A histidine sits on a helix of the target, an aspartate aminotransferase family protein, with threonines and glutamates around it. Its ring offers a binder both a flat face to lie against and nitrogens for hydrogen bonding.

The target's sequence: MAAGLASLQAFDEDENLRINDLGQRLRKGFNQAFQQSGIKGQALGSGSLSNILFVEGEVANARQSFDSMLRAGEHSKLLHLLMLQKGIASASRLMYCTSTAMTEVEVTKAVTALHESLTELRPFLERDHPESLH

The starting binder, a nanobody: QVQLVESGGGLVQAGGSLRLSCAASGITFSNYAMAWYRQDPGKQRALVARIYPLGSTEYDDSVKGRFTISRDNAKNTVHLQMNSLKPEDTAVYYCNAWDLVRGGSYWGQGTQVTVSS

Structure prediction before any mutation:
């Protein structure tokens, strides 16, 4: 009994570490996509949760995060729809969760979709919101 | 080992067309944005066109409407259809594979395109 219980506990811990590692890889890939795009934005979060914001720098609290989303409302709506068009669903607008059903394949798809979505978004920002660009 | 092999370069008269091809091996093609860059003597390589795994494209303004980039994910190839060529299009063209997840790039050997007036 003890050996079986310890094996189950170790399996649960390994799966949590894997999901959190996938989340970290997702945020890294998302941040690289923003850097390459020249669009001001980032992915923030911890563990399995990642949130895309159209602001740079440290965001210290939920009010700053929420205010950032309101200020970038049209950008956020367009990016959300572009990501959905590419098959990447979110928990809420621009909030992405990794789960036990995922592997590196799903992370790669999401990161690829963000690169392409930001490329498609850039002409809109150049025309209507140049302050959102570097 | 990653290899990018370009072909299709050569000499053509102004107003003519060329089709550049790049065959990629040793990569998971769906992880890569593929691109063509050009290099003029004494200058850094400049982006001409890029295509992402799901088909989104970017073009330098000077080639829009004349050049078309495409990719065949089943064959691991990328192509640049170059129409209405001008003498200023003369350069060495390089295939580039950019790893969208891990970062970093691979380059082909280059193929010469020469457009005579």

Every structure and outcome here is computed, and none has been tested by experiment. Numbering runs sequentially along each chain and follows no antibody scheme.

The histidine is the target's His115. At the outset, the nanobody's CDR2 and CDR3 loops both reach it, while CDR1 touches the target's Thr108. Each round makes replacements in the current lead, the best binder so far.

Are valine in place of Pro53 and phenylalanine in place of Leu100 expected to enhance affinity or reduce it? They are expected to reduce it. Pro53 in CDR2 and Leu100 in CDR3 both rest on the target's Thr112, and Leu100 also meets His115, with a backbone hydrogen bond. The variant cannot be placed reliably, and neither replacement can be blamed alone.

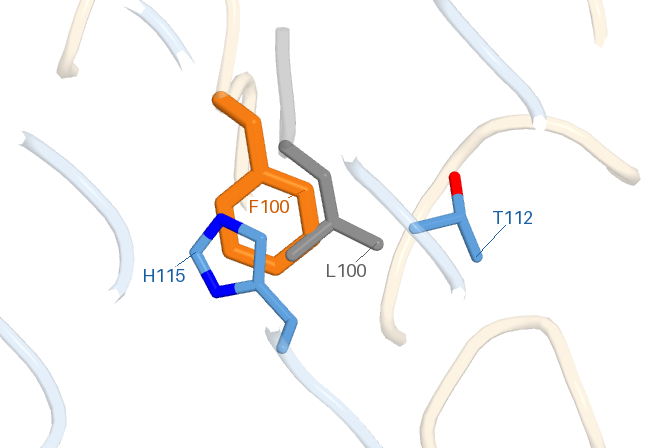
Phenylalanine in place of Leu100, overlaid on the earlier pose, with the old side chain gray, the new one orange, and target Thr112 and His115 blue. Only one of the repeated predictions is pictured each time, with dashes for its possible hydrogen bonds; a bond that most other predictions lack is treated as absent in the text.

Hypothetically, would aspartate in place of Ser56 make binding worse or better? Worse, by prediction. This CDR2 serine hydrogen bonds to the target's Glu116 and Glu120. No dependable pose emerges for aspartate, which probably suffers from bringing a negative charge to those glutamates and no hydroxyl to donate a bond.

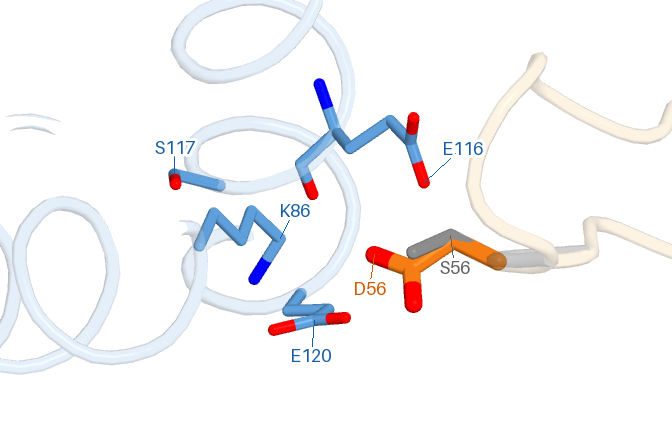
Aspartate in place of Ser56, overlaid on the earlier pose beside target Glu116 and Glu120.

Would you keep or drop a variant with asparagine in place of Trp98? Drop it; predicted binding suffers. The CDR3 tryptophan lies against the target's Gln36 and His115. A short amide may be unable to span that surface, though its position is uncertain.

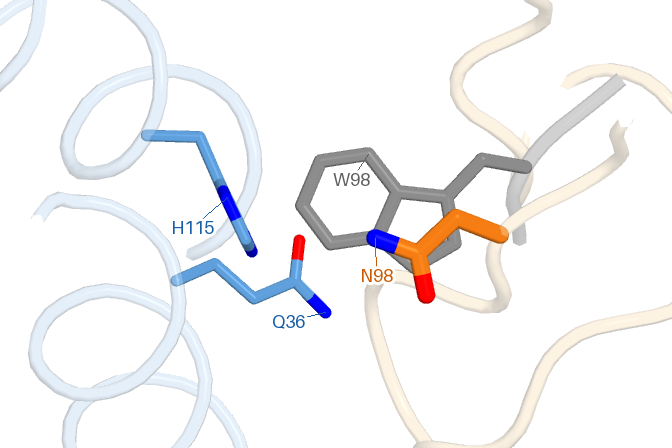
Asparagine in place of Trp98, with target Gln36 and His115.

With serine in place of Thr57 and asparagine in place of Leu100, would the nanobody bind less well than the current lead? Yes, it is predicted to. Thr57 in CDR2 only grazes the target's Thr119, whereas Leu100 sits against Thr112 and His115. Losing leucine's nonpolar surface seems the likelier cause, but the replacements come together and give no trustworthy pose.

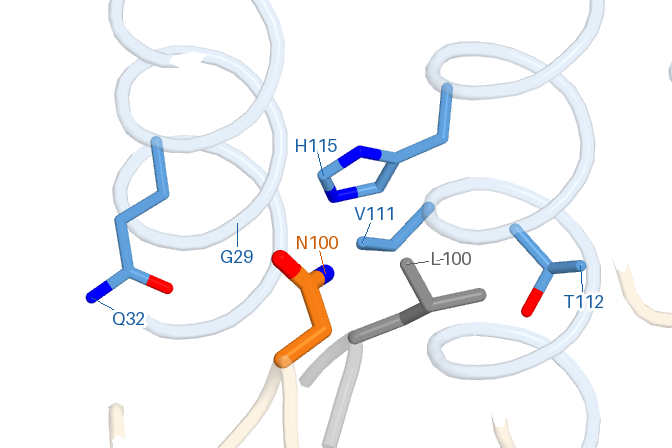
Asparagine in place of Leu100, overlaid on the earlier pose near target Thr112 and His115.

Should we expect phenylalanine in place of Tyr52 and threonine in place of Ser56 to raise affinity or lower it? We should expect a large rise, and this variant becomes the current lead. The ring at 52 sheds its hydroxyl, stays against the target's His115 and Glu116, and now reaches Thr119. Threonine keeps serine's hydrogen bonds to the target's glutamates and, with its extra methyl group, also presses against Thr119 and Glu120. Closer packing plausibly outweighs the loss of a hydrogen bond from the binder's Glu58 to Thr119, though the credit belongs to the pair.

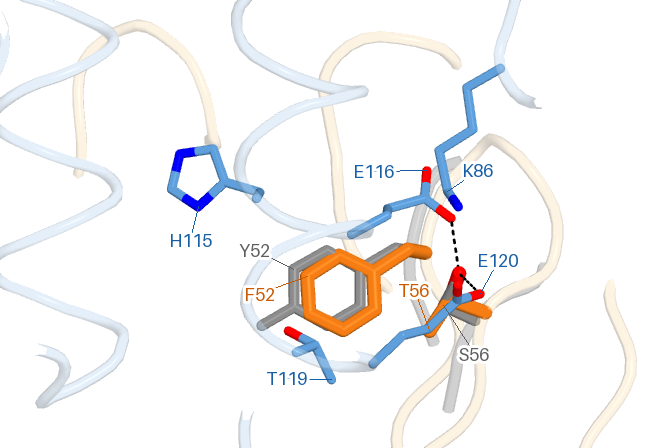
Threonine in place of Ser56 and phenylalanine in place of Tyr52, with target His115, Glu116, Thr119 and Glu120.

Would aspartate in place of Thr56 make this a worse binder or a better one? Far worse, as computed. Threonine's hydrogen bonds and packing at the target's Glu116 and Glu120 give way to an unresolved pose. Aspartate has now lost to both serine and threonine, which fits repulsion from that acidic patch.

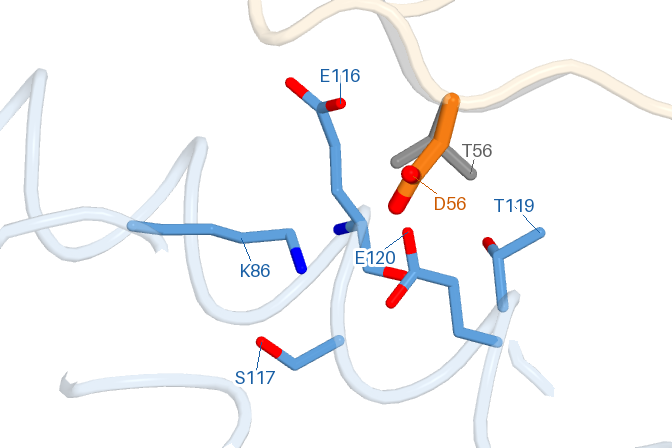
Aspartate in place of Thr56, overlaid on the earlier pose beside target Glu116, Thr119 and Glu120.

Would you keep proline in place of Gly55 together with aspartate in place of Leu100? Drop them; modelled binding suffers badly, and no clear pose remains. Gly55 in CDR2 makes a backbone hydrogen bond to the target's Glu116, and proline restricts the backbone and lacks an amide hydrogen. Aspartate puts a charge where leucine lies against the target's His115. Either could do the damage.

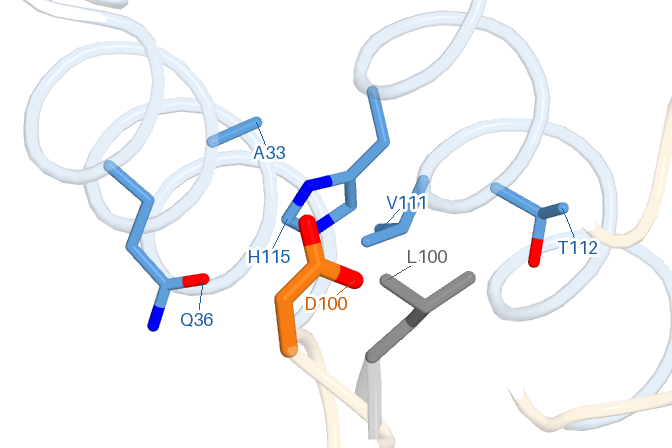
Aspartate in place of Leu100, overlaid on the earlier pose near target Val111, Thr112 and His115.

Would glycine in place of Thr56, with aspartate in place of Ser105, bind less well than the current lead? Yes, far less well in the prediction. Glycine removes the side chain that engages the target's Glu116, Thr119 and Glu120, while Ser105 in CDR3 has no consistent contact to lose. Suspicion falls on position 56, but the pose is uncertain and the added charge may matter too.

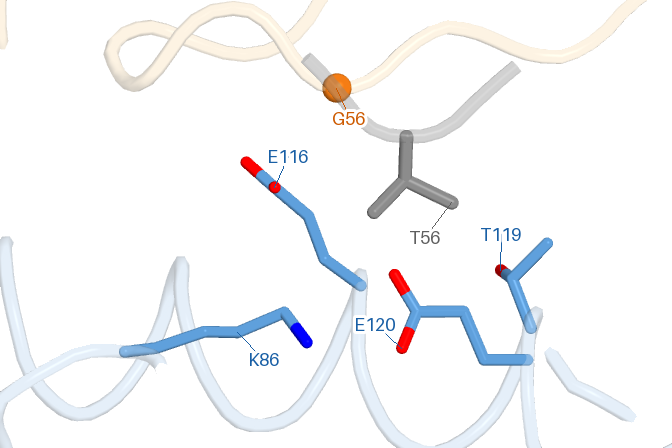
Glycine in place of Thr56, with target Glu116, Thr119 and Glu120.

Is tyrosine in place of Leu100 expected to enhance affinity or reduce it? It is expected to enhance it, and the tyrosine is carried forward. Where leucine meets only the target's His115, tyrosine lies against Ala33, Val111, Thr112 and His115 and hydrogen bonds to the histidine. A broad ring with a polar tip seems to suit this partly nonpolar surface.

The whole pose also shifts, which may contribute. In CDR1, Asn31 gains contact with the target's Lys109 and a backbone hydrogen bond to Thr112, and the binder's Tyr32 meets target Thr108. The binder's Thr56 loses its hydrogen bond to Glu120, and its Trp98 leaves the target's Gln36 and His115 for Gln32.

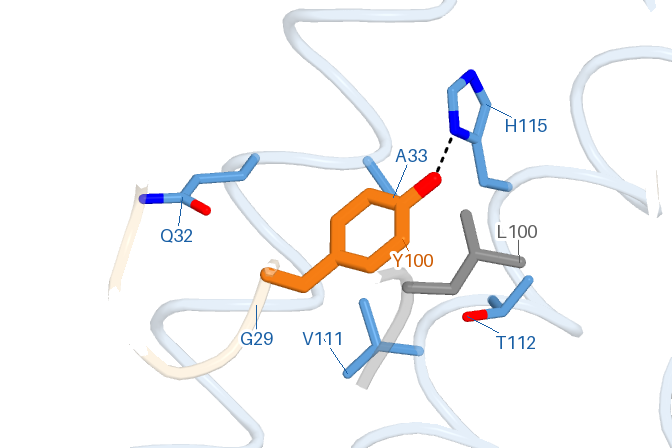
Tyrosine in place of Leu100, with the old binder overlaid on the new pose near target Ala33, Val111, Thr112 and His115.

Hypothetically, would lysine in place of Tyr100 worsen binding or improve it? It is predicted to worsen it greatly. The ring's fit against the target's Val111, Thr112 and His115 is gone, and no convincing arrangement follows. A flexible, positively charged chain is probably a poor substitute for that flat surface.

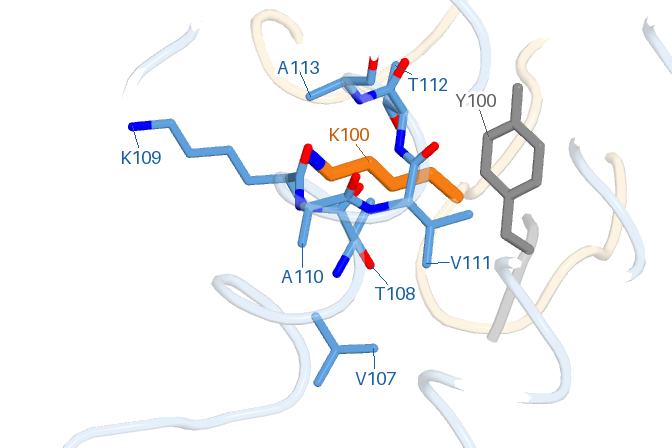
Lysine in place of Tyr100, overlaid on the earlier pose near target Thr108, Val111 and Thr112.

Is glutamate in place of Tyr100 one to keep or to drop? Drop it; computed binding weakens. Glutamate still touches the target's Val111, Thr112 and His115, hydrogen bonds to the histidine, and adds a backbone bond to Gln32, but it misses Ala33. Elsewhere CDR3 gains contacts, while the binder's Tyr32, Arg50 and Leu54 lose their packing on target Thr108, His115 and Glu116, respectively. Gains in one loop apparently fail to repay losses in the others.

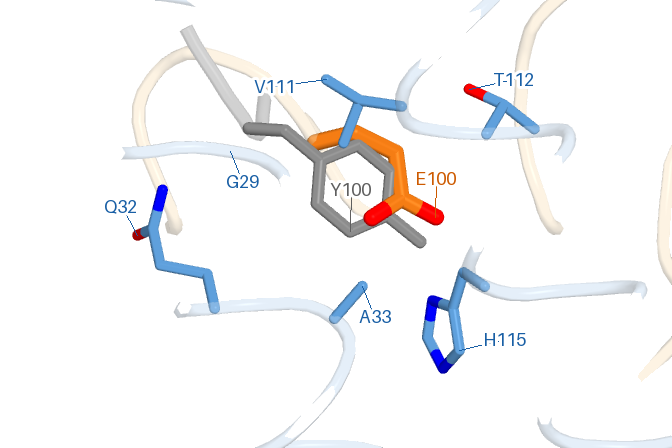
Glutamate in place of Tyr100, with target Gln32, Ala33, Val111, Thr112 and His115.

Would a variant with isoleucine in place of Leu54 bind less well than the current lead? No, it is predicted to bind about as well, and leucine stays. Both isomers rest against the target's Lys86 and Glu116 and keep the backbone hydrogen bond to Glu116, so branching seems to matter little at this CDR2 position.

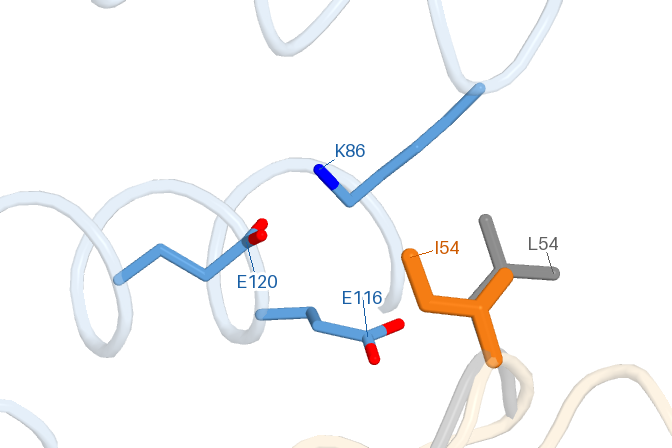
Isoleucine in place of Leu54, with target Lys86, Glu116 and Glu120.

Are valine in place of Phe52 and phenylalanine in place of Tyr100 likely to raise affinity or lower it? They are expected to lower it sharply. Valine removes the ring lying across the target's His115, Glu116 and Thr119, and phenylalanine lacks the hydroxyl that probably bonds to His115. With no reliable pose and neither replacement tried alone, we cannot divide the cost.

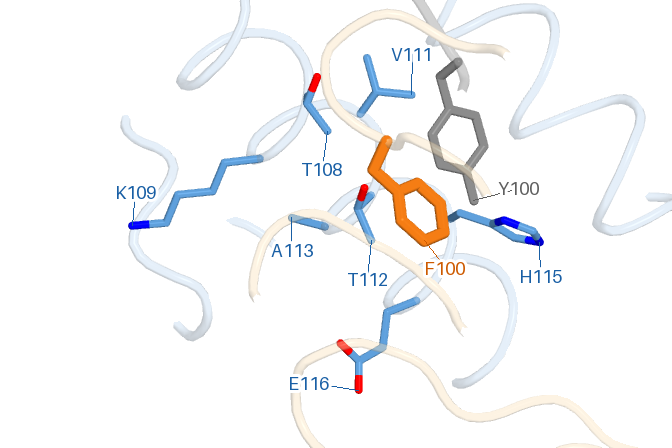
Phenylalanine in place of Tyr100, overlaid on the earlier pose near target Val111, Thr112 and His115.

Suppose we put asparagine in place of Leu54 and glutamine in place of Trp98: would binding be worse or better? Far worse, as modelled. Leucine lies along the target's Lys86 and Glu116, and tryptophan touches and hydrogen bonds to Gln32. Both give up nonpolar surface for an amide, which may cost packing, but the new contacts cannot be established.

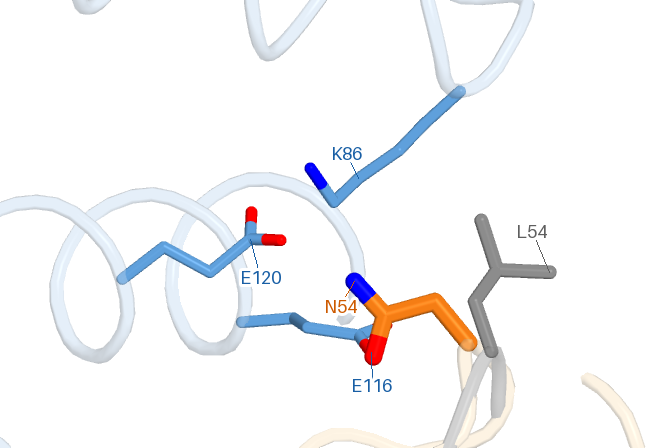
Asparagine in place of Leu54, overlaid on the earlier pose beside target Lys86 and Glu116.

Would you keep or drop glutamine in place of Trp98 with tyrosine in place of Val101? Keep them; predicted binding improves, and this becomes the current lead. Glutamine hydrogen bonds to the target's Gln36 instead of Gln32. Tyrosine retains valine's contacts with the target's Arg25, Glu104 and Val107, reaches Leu22, and adds a backbone hydrogen bond to Arg25. The binder's Arg102 gains a salt bridge to Glu104, although its Asp99 brings a like charge near that same glutamate.

The wider reach of CDR3 may explain the gain, which neither replacement can claim alone. Since Gln98 is tolerated here, Asn54 becomes the likelier culprit in the previous round.

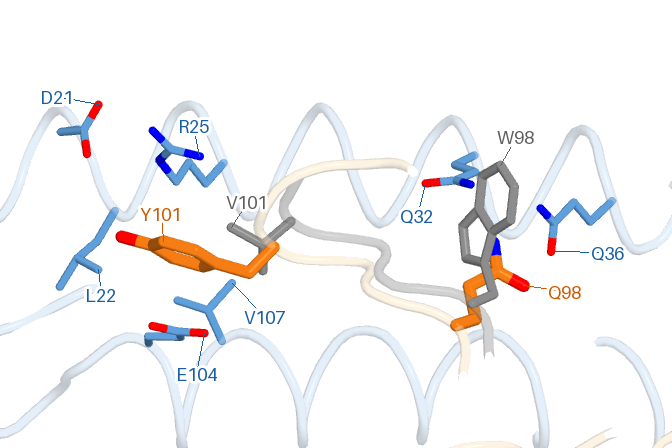
Tyrosine in place of Val101 and glutamine in place of Trp98, with target Leu22, Arg25, Gln36, Glu104 and Val107.

With aspartate in place of Pro53 and threonine in place of Glu58, would binding fall below the current lead's? Yes, far below, by prediction. These CDR2 residues rest on the target's Thr112 and Thr119, respectively, and the variant finds no settled position. Losing proline's rigidity or adding an acid near an acidic helix could be responsible, but so could the shorter side chain at 58.

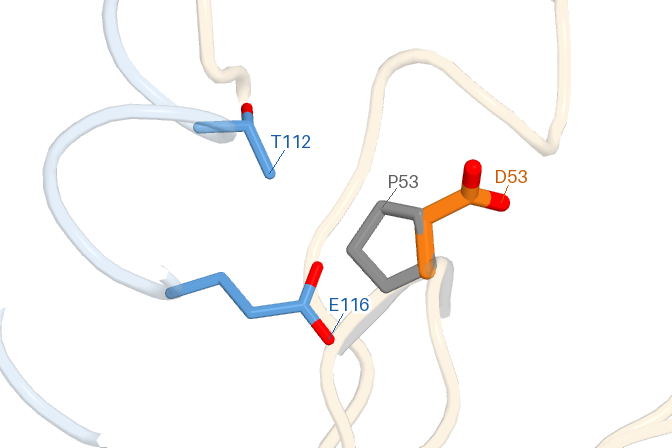
Aspartate in place of Pro53, overlaid on the earlier pose near target Thr112 and Glu116.

Is leucine in place of Tyr100 expected to enhance affinity or reduce it? It is expected to reduce it greatly. Leucine touches the target's Thr112 and His115, with a backbone bond to the latter, but loses Val111 and tyrosine's side-chain hydrogen bond. The CDR1 contacts that arrived with tyrosine also disappear. The binder's Thr56 regains its bond to Glu120, and its Tyr101 reaches target Thr108 and Val111, apparently without making up the difference. This reversal suggests that Tyr100 helps seat the whole nanobody.

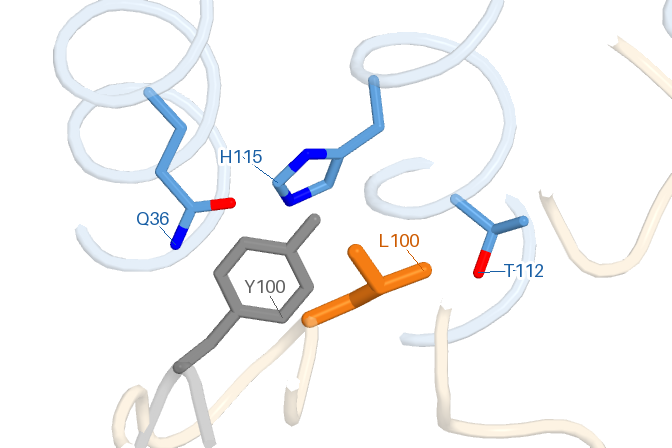
Leucine in place of Tyr100, with the old binder overlaid on the new pose near target Gln36, Thr112 and His115.

The best design overall carries Phe52, Thr56, Gln98, Tyr100 and Tyr101, and it is predicted to bind far better than the start, with a confidently modelled interface.

Its sequence: QVQLVESGGGLVQAGGSLRLSCAASGITFSNYAMAWYRQDPGKQRALVARIFPLGTTEYDDSVKGRFTISRDNAKNTVHLQMNSLKPEDTAVYYCNAQDYYRGGSYWGQGTQVTVSS

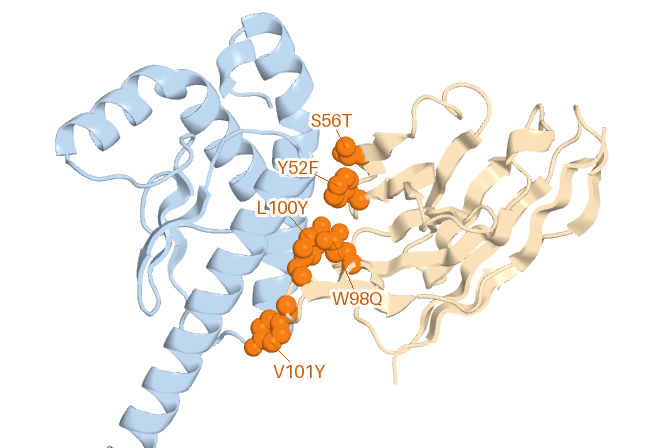
The final complex, with the target pale blue, the binder pale orange, and side chains that differ from the start as orange spheres.

What, then, does this target want? Around its His115, the predictions favor aromatic rings: tyrosine at binder position 100, where it both packs and hydrogen bonds, and phenylalanine at 52. Facing the target's Glu116 and Glu120, they favor a small hydroxyl side chain at 56, with threonine doing best in the company of Phe52. Leucine or isoleucine serves at 54, and the binder's Pro53 and Gly55 seem worth preserving, though each is changed only alongside another residue. In CDR3, glutamine at 98 and tyrosine at 101 are favored as a pair, reaching the target's Gln36, Leu22 and Arg25.

The predictions argue most directly against aspartate at binder position 56 and against lysine, glutamate or leucine at 100. More tentatively, since the evidence comes from paired replacements, they discourage removing the ring at 52, making 54 polar, or stripping the side chain from 56.